The starting design is a 113-residue nanobody (VHH) modelled against a DUF2442 domain-containing protein from Cyanophyceae.

Target sequence: MNTLAIQTDIRVKNVLIHEDAFSVELMDGRTLTTPLAWFPRLLKANPEQLQKWEICGGGYGIHWEEIDEDISTEGLLRGAAAPQNQRQSLV

Starting binder sequence: DVQLQASGGGSVQAGGSLRLSCVASQNISIFPLLGWYRQVPGSQRERVALIIRDYIEYAGSVEGRFTISRDNAKNSIYLQMNNLKPEDSAVYYCRALDFLSYWGQGTQVTVSS

Modelled complex:
Amino acid sequence: MNTLAIQTDIRVKNVLIHEDAFSVELMDGRTLTTPLAWFPRLLKANPEQLQKWEICGGGYGIHWEEIDEDISTEGLLRGAAAPQNQRQSLV
Amino acid sequence: DVQLQASGGGSVQAGGSLRLSCVASQNISIFPLLGWYRQVPGSQRERVALIIRDYIEYAGSVEGRFTISRDNAKNSIYLQMNNLKPEDSAVYYCRALDFLSYWGQGTQVTVSS
């Protein structure tokens, strides 16, 4: 029986585009769903452009060539866990 | 807020070199993505070079000629541009990204034949 500690792996496994959000599936099994409205370039893009994402940065980045947008998995996780005052200061 | 100040642009002849600098008002070591982008008037901004964690990505058109680097002690990101070509002429923007994107004001690079 292997009792090793749970290992996180925030590299992108897959990206799923929804009507008003996108979901990043991580290699460790977690999924982070983020509203498109948080990324104006993604919100303005048409569905065909949104589907043309590419994994970059050894798995730690997502690139949309036709939209000129890059996202970091670490950045997404950090934003989702940000303290309340950090979220307010971003407005 | 993070402020980014880009500099080092200018005019050079084809085959020349330039070194762009971008100084941040805060510690750049906290950003998971740092990079340089460029834009020619009338076109979309395009990725030139990124640092994501321990990985560096280059646009195919600049690979082997450009080198991105960082100096955390000086809160600075650099782009060494060698063997410049006229098609490299653009406004170059530095970027720092966590969940928000911070952009520099741009620095013009003009390469003449």

The structures and binding effects described here, however plausible, are computed and have not been measured. Numbering is sequential along each chain and follows no antibody scheme.

The binder meets the target with all three CDR loops and part of its framework. Binder Y37, R47, L50 and R95 gather around target D70, in an acidic stretch. In CDR2, I52, Y55 and E57 cover the target segment from C56 to Y60, while R53 pairs with target E74. CDR1 and CDR3 lie around the target helix that runs from E74 to R78. Each mutant is built on and compared with the baseline, meaning the best design so far.

## Mutant 1: D98Q

With D98Q on the binder, predicted affinity roughly matches the baseline. The CDR3 aspartate only grazes target G75, L76 and R78, whereas glutamine rests against R78, and binder L33 gains contact with target D70. Neither the added packing nor the removal of charge brings a clear benefit, so D98 stays.

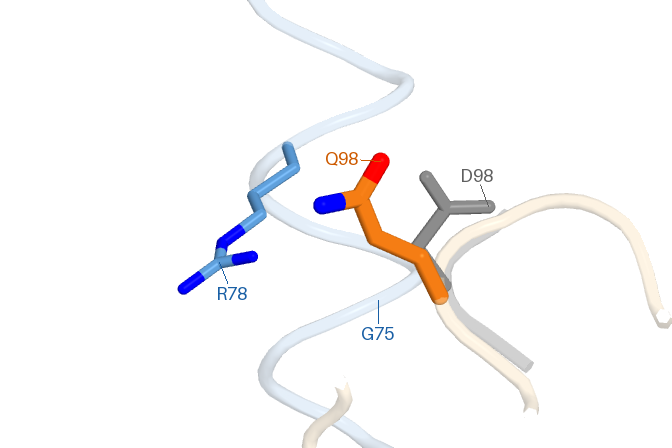
Binder D98Q with target G75 and R78, showing the old side chain in gray, the new one in orange and target residues in blue. These views use one predicted model apiece and draw its polar contacts as dashes; the discussion ignores those that don't recur across predictions.

## Mutant 2: P32I+I52D

The P32I+I52D mutant is predicted to bind far worse than the baseline. Originally, P32 in CDR1 lies against target S72 and E74, and I52 in CDR2 against target G57 and Y60. The mutant cannot be placed reliably on the target and is dropped. Losing proline's rigidity or putting a charge against an aromatic ring could each be costly, but the two effects cannot be separated.

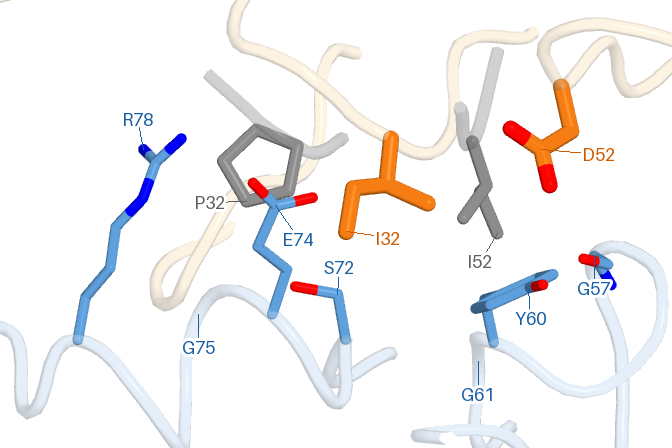
Binder P32I+I52D with target G57, Y60, S72 and E74 among the surrounding residues.

## Mutant 3: I30V+R95F

The binder with I30V+R95F is expected to bind less avidly than the baseline. In CDR1, valine keeps the backbone hydrogen bond to target R78, though binder P32 loses contact with target S72. In CDR3, R95 gives up salt bridges to target E69 and D70 and a hydrogen bond to the D70 backbone, leaving a phenylalanine that hardly reaches D70. That loss is the likelier cause, although it is not isolated. Neither substitution is kept.

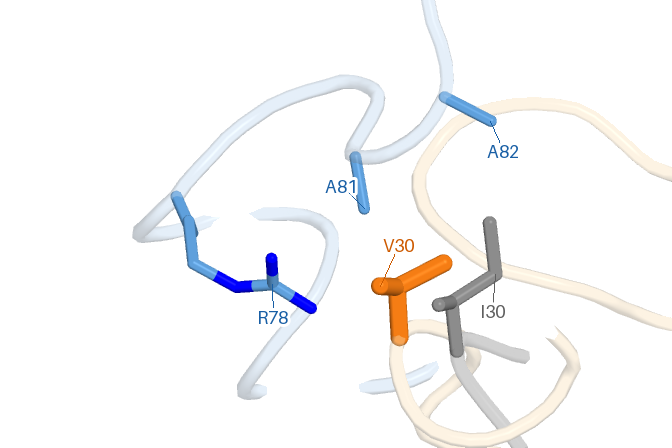
Binder I30V with target R78, A81 and A82.

## Mutant 4: P32Y

P32Y leaves predicted affinity about level with the baseline. Proline touches target S72 and E74, while tyrosine extends along the helix over E74, G75 and R78. Gains elsewhere include a salt bridge from binder R45 to target D68. The position appears to have room for a large ring without profiting from it, and P32 remains.

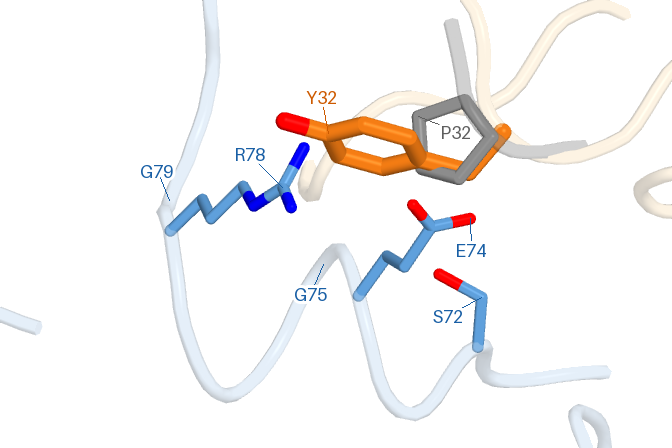
Binder P32Y with target S72, E74, G75, R78 and G79.

## Mutant 5: Y55H

Compared with the baseline, Y55H is judged about equivalent in modelled binding. Histidine covers target G57, G58 and Y60 just as the CDR2 tyrosine does, and binder R45 again pairs with target D68. Glycines leave the backbone exposed, a surface that plausibly suits either flat ring. The baseline is unchanged.

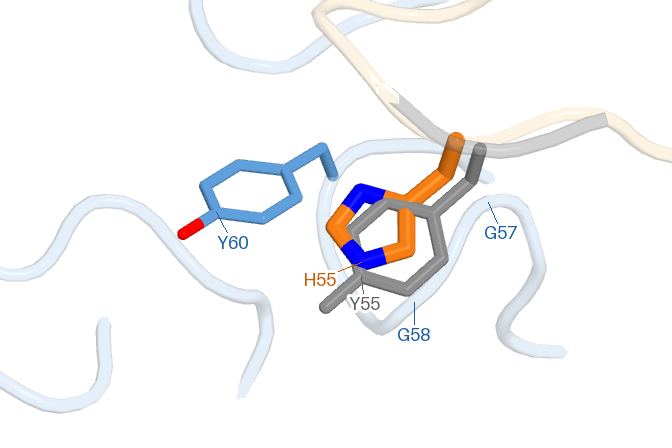
Binder Y55H with target G57, G58 and Y60.

## Mutant 6: Y55L+L97V

The Y55L+L97V binder is predicted to hold the target less tightly than the baseline. Leucine at 55 retains target G58 and Y60 but loses G57, against which binder E57 also stops packing. In CDR3, L97 contacts target I71, whereas valine only brushes D70. New contacts from binder P32 and R45 apparently fail to compensate. Either substitution could be responsible, and both are discarded.

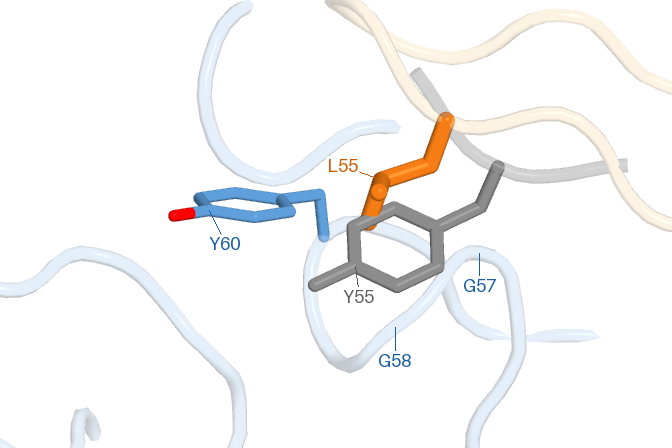
Binder Y55L with target G57, G58 and Y60.

## Mutant 7: F99L

F99L increases predicted affinity relative to the baseline. The CDR3 phenylalanine lies on target G75 and G79, while leucine keeps G79 and reaches W38, F39 and L76. Binder R45 also gains the salt bridge to target D68. Leucine probably helps by burying its nonpolar surface in this hydrophobic patch, and the mutant becomes the baseline.

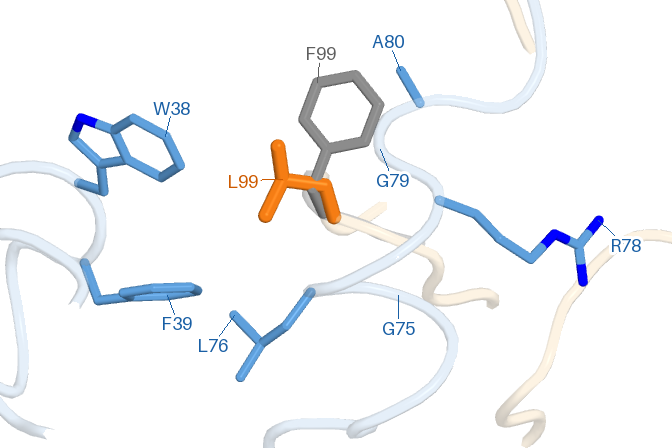
Binder F99L with target W38, F39, G75, L76, R78, G79 and A80.

## Mutant 8: L99K

The L99K mutant is computed to bind worse than the baseline. Lysine leaves target W38, F39, L76 and G79 and touches only A80, and binder Q44 loses its hydrogen bond to the target E66 backbone. A charged amine is costly to bury, which may explain its retreat from the patch. L99 is retained.

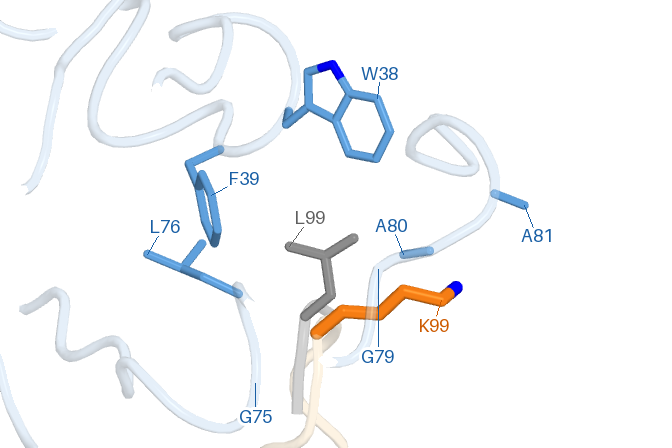
Binder L99K with target residues including W38, F39, L76, G79 and A80.

## Mutant 9: P32E

With P32E, the binder is expected to bind far less avidly than the baseline. Proline sits against target E74, and the glutamate mutant has no dependable modelled position. Repulsion between the two carboxylates is a reasonable explanation, since the tolerance of tyrosine argues against a strict need for proline. The substitution is rejected.

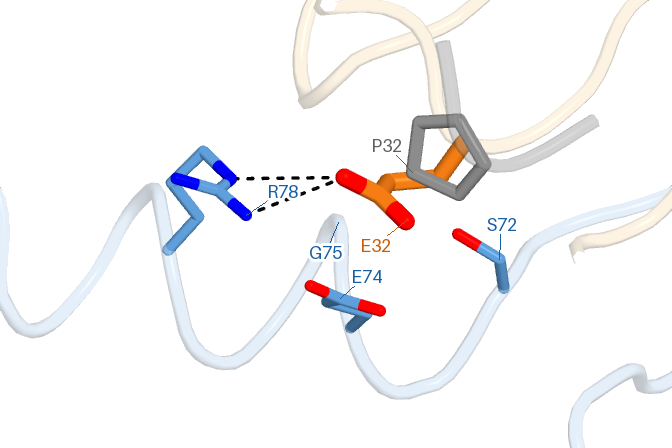
Binder P32E with target S72, E74, G75 and R78.

## Mutant 10: R53M

R53M decreases predicted affinity relative to the baseline. The CDR2 arginine leans on target Y60 and forms a salt bridge with E74. Methionine touches both but cannot pair with the charge, and the bridge from binder R47 to target D70 also disappears. Packing alone seems insufficient here, so R53 stays.

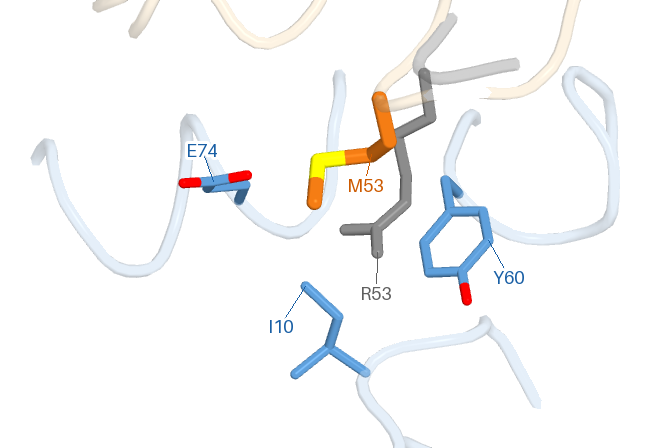
Binder R53M with target I10, Y60 and E74.

## Mutant 11: L99T

Set against the baseline, L99T has worse predicted binding. Threonine contacts target G79 and hydrogen-bonds to its backbone, but loses leucine's contacts with W38, F39 and L76. Binder Q44 also loses its bond to target E66. The short polar side chain appears to be a poor exchange for hydrophobic burial and is not kept.

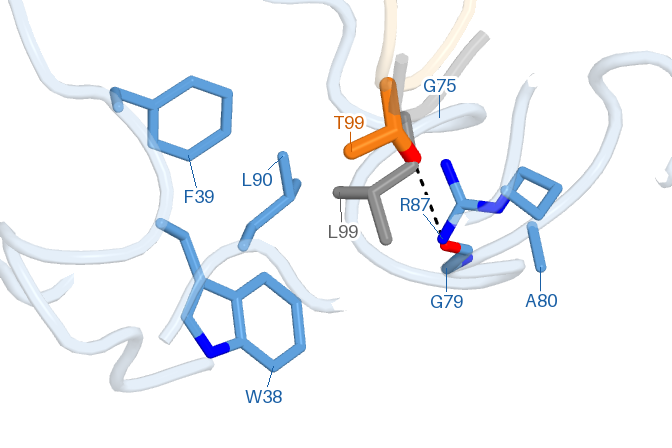
Binder L99T with target residues including W38, F39, G75, G79 and A80.

## Mutant 12: R95H

The R95H binder is expected to bind about as avidly as the baseline. Salt bridges to target E69 and D70 give way to simple packing against D70, while binder D98 gains a backbone hydrogen bond to target S72. The bridges thus appear replaceable, and their loss alone may not explain the I30V+R95F result. R95 remains in the baseline.

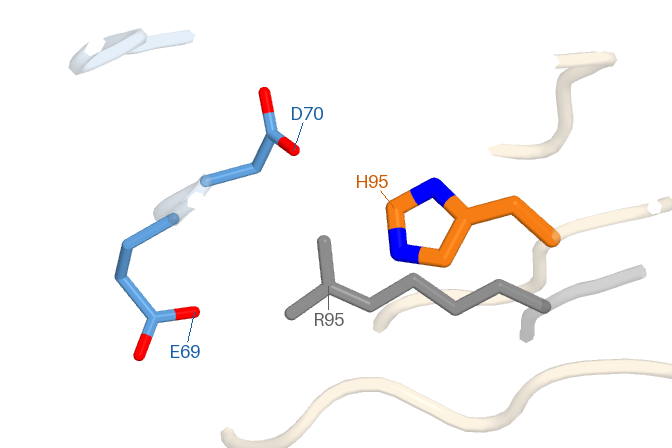
Binder R95H with target E69 and D70.

## Mutant 13: E57D

E57D raises predicted affinity above the baseline. The shorter CDR2 side chain keeps the hydrogen bond to the target G57 backbone but sheds glutamate's packing against C56 and G57, and binder R47 loses its salt bridge to target D70. These contacts do not explain the gain, although aspartate may have less flexibility to lose on binding. E57D joins F99L in the baseline.

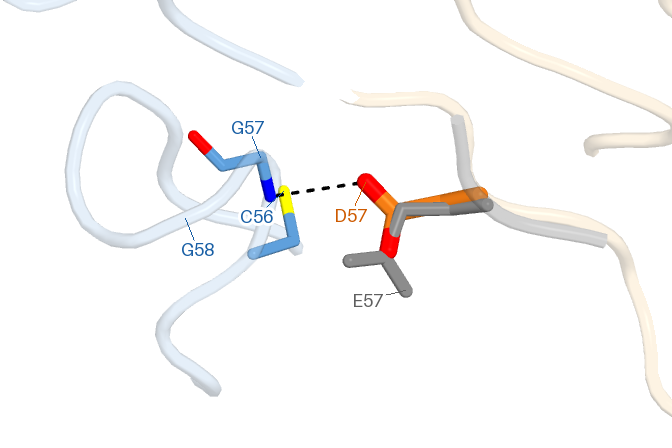
Binder E57D with target C56, G57 and G58.

## Mutant 14: Y55H+L97A

The Y55H+L97A mutant is predicted to bind better than the baseline. Histidine preserves the contacts with target G57, G58 and Y60. Alanine gives up leucine's contact with target I71 and makes no lasting one of its own, but binder L33 now settles against target D70, I71 and S72. Binder I30 and P32 lose contact with target A81 and S72, respectively.

A smaller residue at 97 may make room for L33. However, Y55H alone is neutral on an earlier baseline and L97A is not tested alone, so the credit belongs to the pair. Both are carried forward.

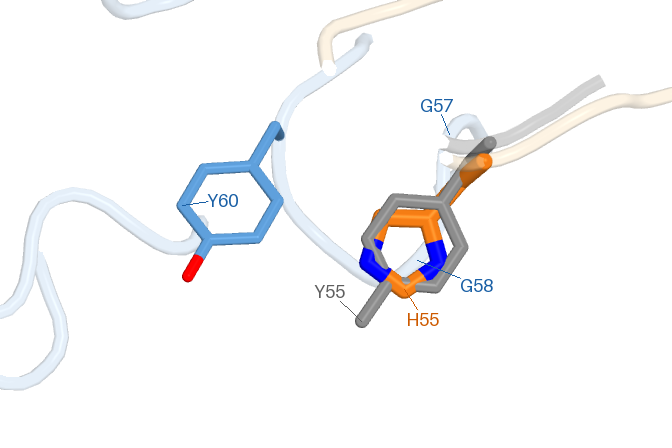
Binder Y55H beside target G57, G58 and Y60.

## Mutant 15: L33P

The binder with L33P is expected to bind far less avidly than the baseline. The CDR1 leucine spans target D70, I71 and S72, whereas proline reaches only D70. Binder P32 and R95 gain contacts, but R47 loses a backbone hydrogen bond to target D68 and L100 parts from target A80. Proline probably both removes useful packing and constrains the loop unfavorably. L33 stays.

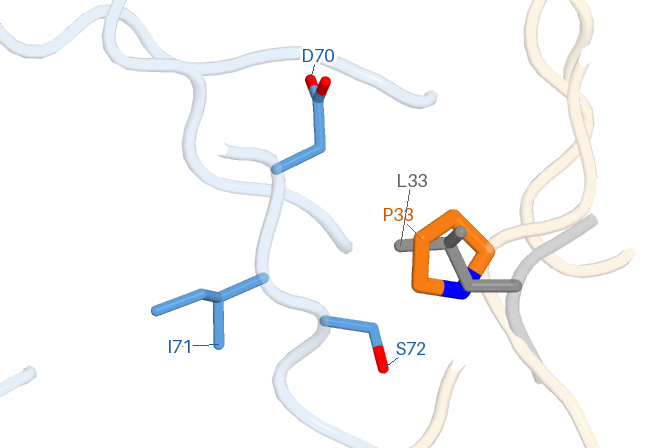
Binder L33P with target D70, I71 and S72.

## Mutant 16: R53D+L100F

R53D+L100F lowers predicted affinity relative to the baseline. Aspartate loses arginine's contact with target Y60 and replaces the salt bridge to E74 with a close approach of like charges. In CDR3, phenylalanine keeps target A80 and adds Q84, and binder F31 and Y102 gain contacts nearby. The charge reversal is the likelier liability, in line with R53M, but the effect of L100F is not isolated. Neither is retained.

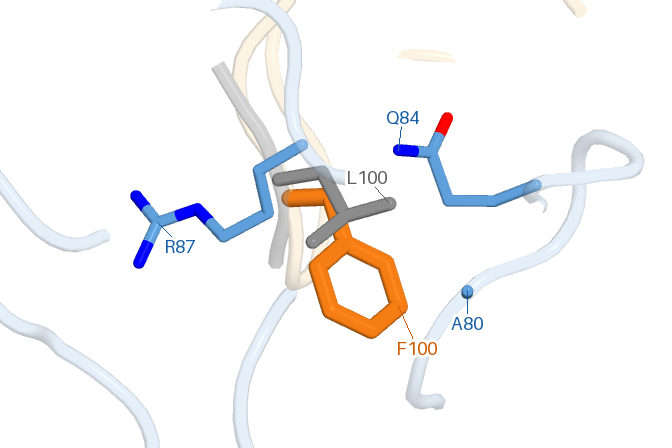
Binder L100F with target A80, Q84 and R87.

## Mutant 17: L99F

Modelled binding of L99F is about equivalent to that of the baseline. Phenylalanine keeps leucine's contacts with target W38, F39, L76, G79 and A80 and adds T34 and G75. The ring now reaches the patch that it misses in the starting design, suggesting that leucine's earlier advantage depends on the surrounding binder residues. With no clear gain, L99 remains.

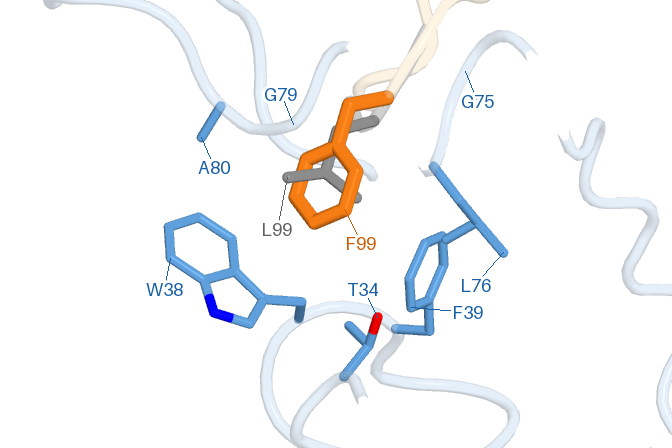
Binder L99F with target T34, W38, F39, G75, L76, G79 and A80.

## Mutant 18: L99T

With L99T, the binder is expected to bind less avidly than the current baseline. Threonine touches target W38 and G79 and hydrogen-bonds to the G75 backbone, but loses F39, L76 and A80. Binder I52 gains contact with target S72. In this second background, a hydrogen bond again seems unable to replace nonpolar packing, and L99 is kept.

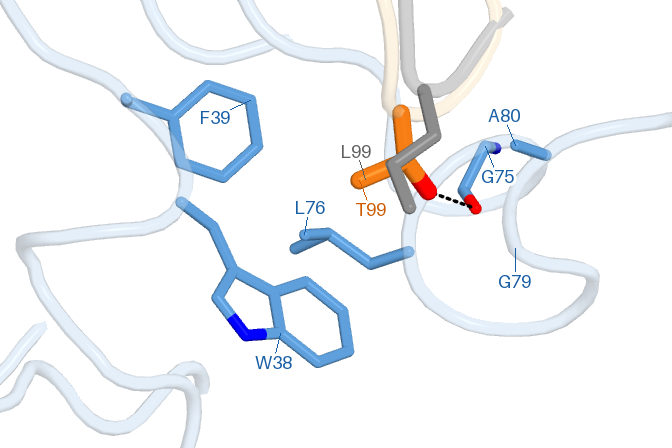
Binder L99T with target W38, F39, G75, L76, G79 and A80.

## The resulting design and the target's preferences

The best design carries Y55H+E57D+L97A+F99L. It is predicted to bind far better than the starting design, and its interface is modelled with confidence.

Final binder sequence: DVQLQASGGGSVQAGGSLRLSCVASQNISIFPLLGWYRQVPGSQRERVALIIRDHIDYAGSVEGRFTISRDNAKNSIYLQMNNLKPEDSAVYYCRAADLLSYWGQGTQVTVSS

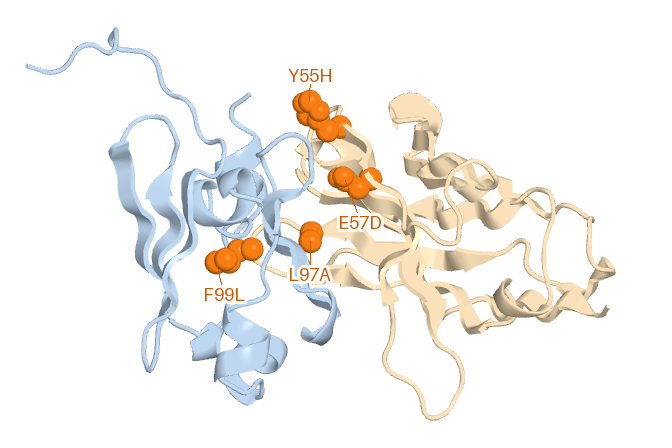
The whole final complex, with the target in pale blue, the binder in pale orange and side chains that differ from the start as orange spheres.

The predictions favor a sizeable hydrophobic side chain at binder position 99, seated against target W38, F39 and L76. Leucine serves, as does phenylalanine in the final background. They also favor leucine at 33 across target D70, I71 and S72, an arrangement seen with alanine at 97 and histidine at 55. Along the target segment from G57 to Y60, the preferred combination is binder I52, a flat ring at 55 and an aspartate at 57 that bonds to the target backbone.

Against the target's acidic residues, the predictions favor arginine at binder position 53, paired with target E74. In the final model, binder Y37, Q44, R45, R47 and R95 supply hydrogen bonds and salt bridges to the target stretch from E65 to D70, although histidine is tolerated at 95. The changes to avoid are acidic side chains facing target E74 from binder positions 32 or 53, loss of the positive charge at 53, proline at 33, and charged or small polar residues at 99.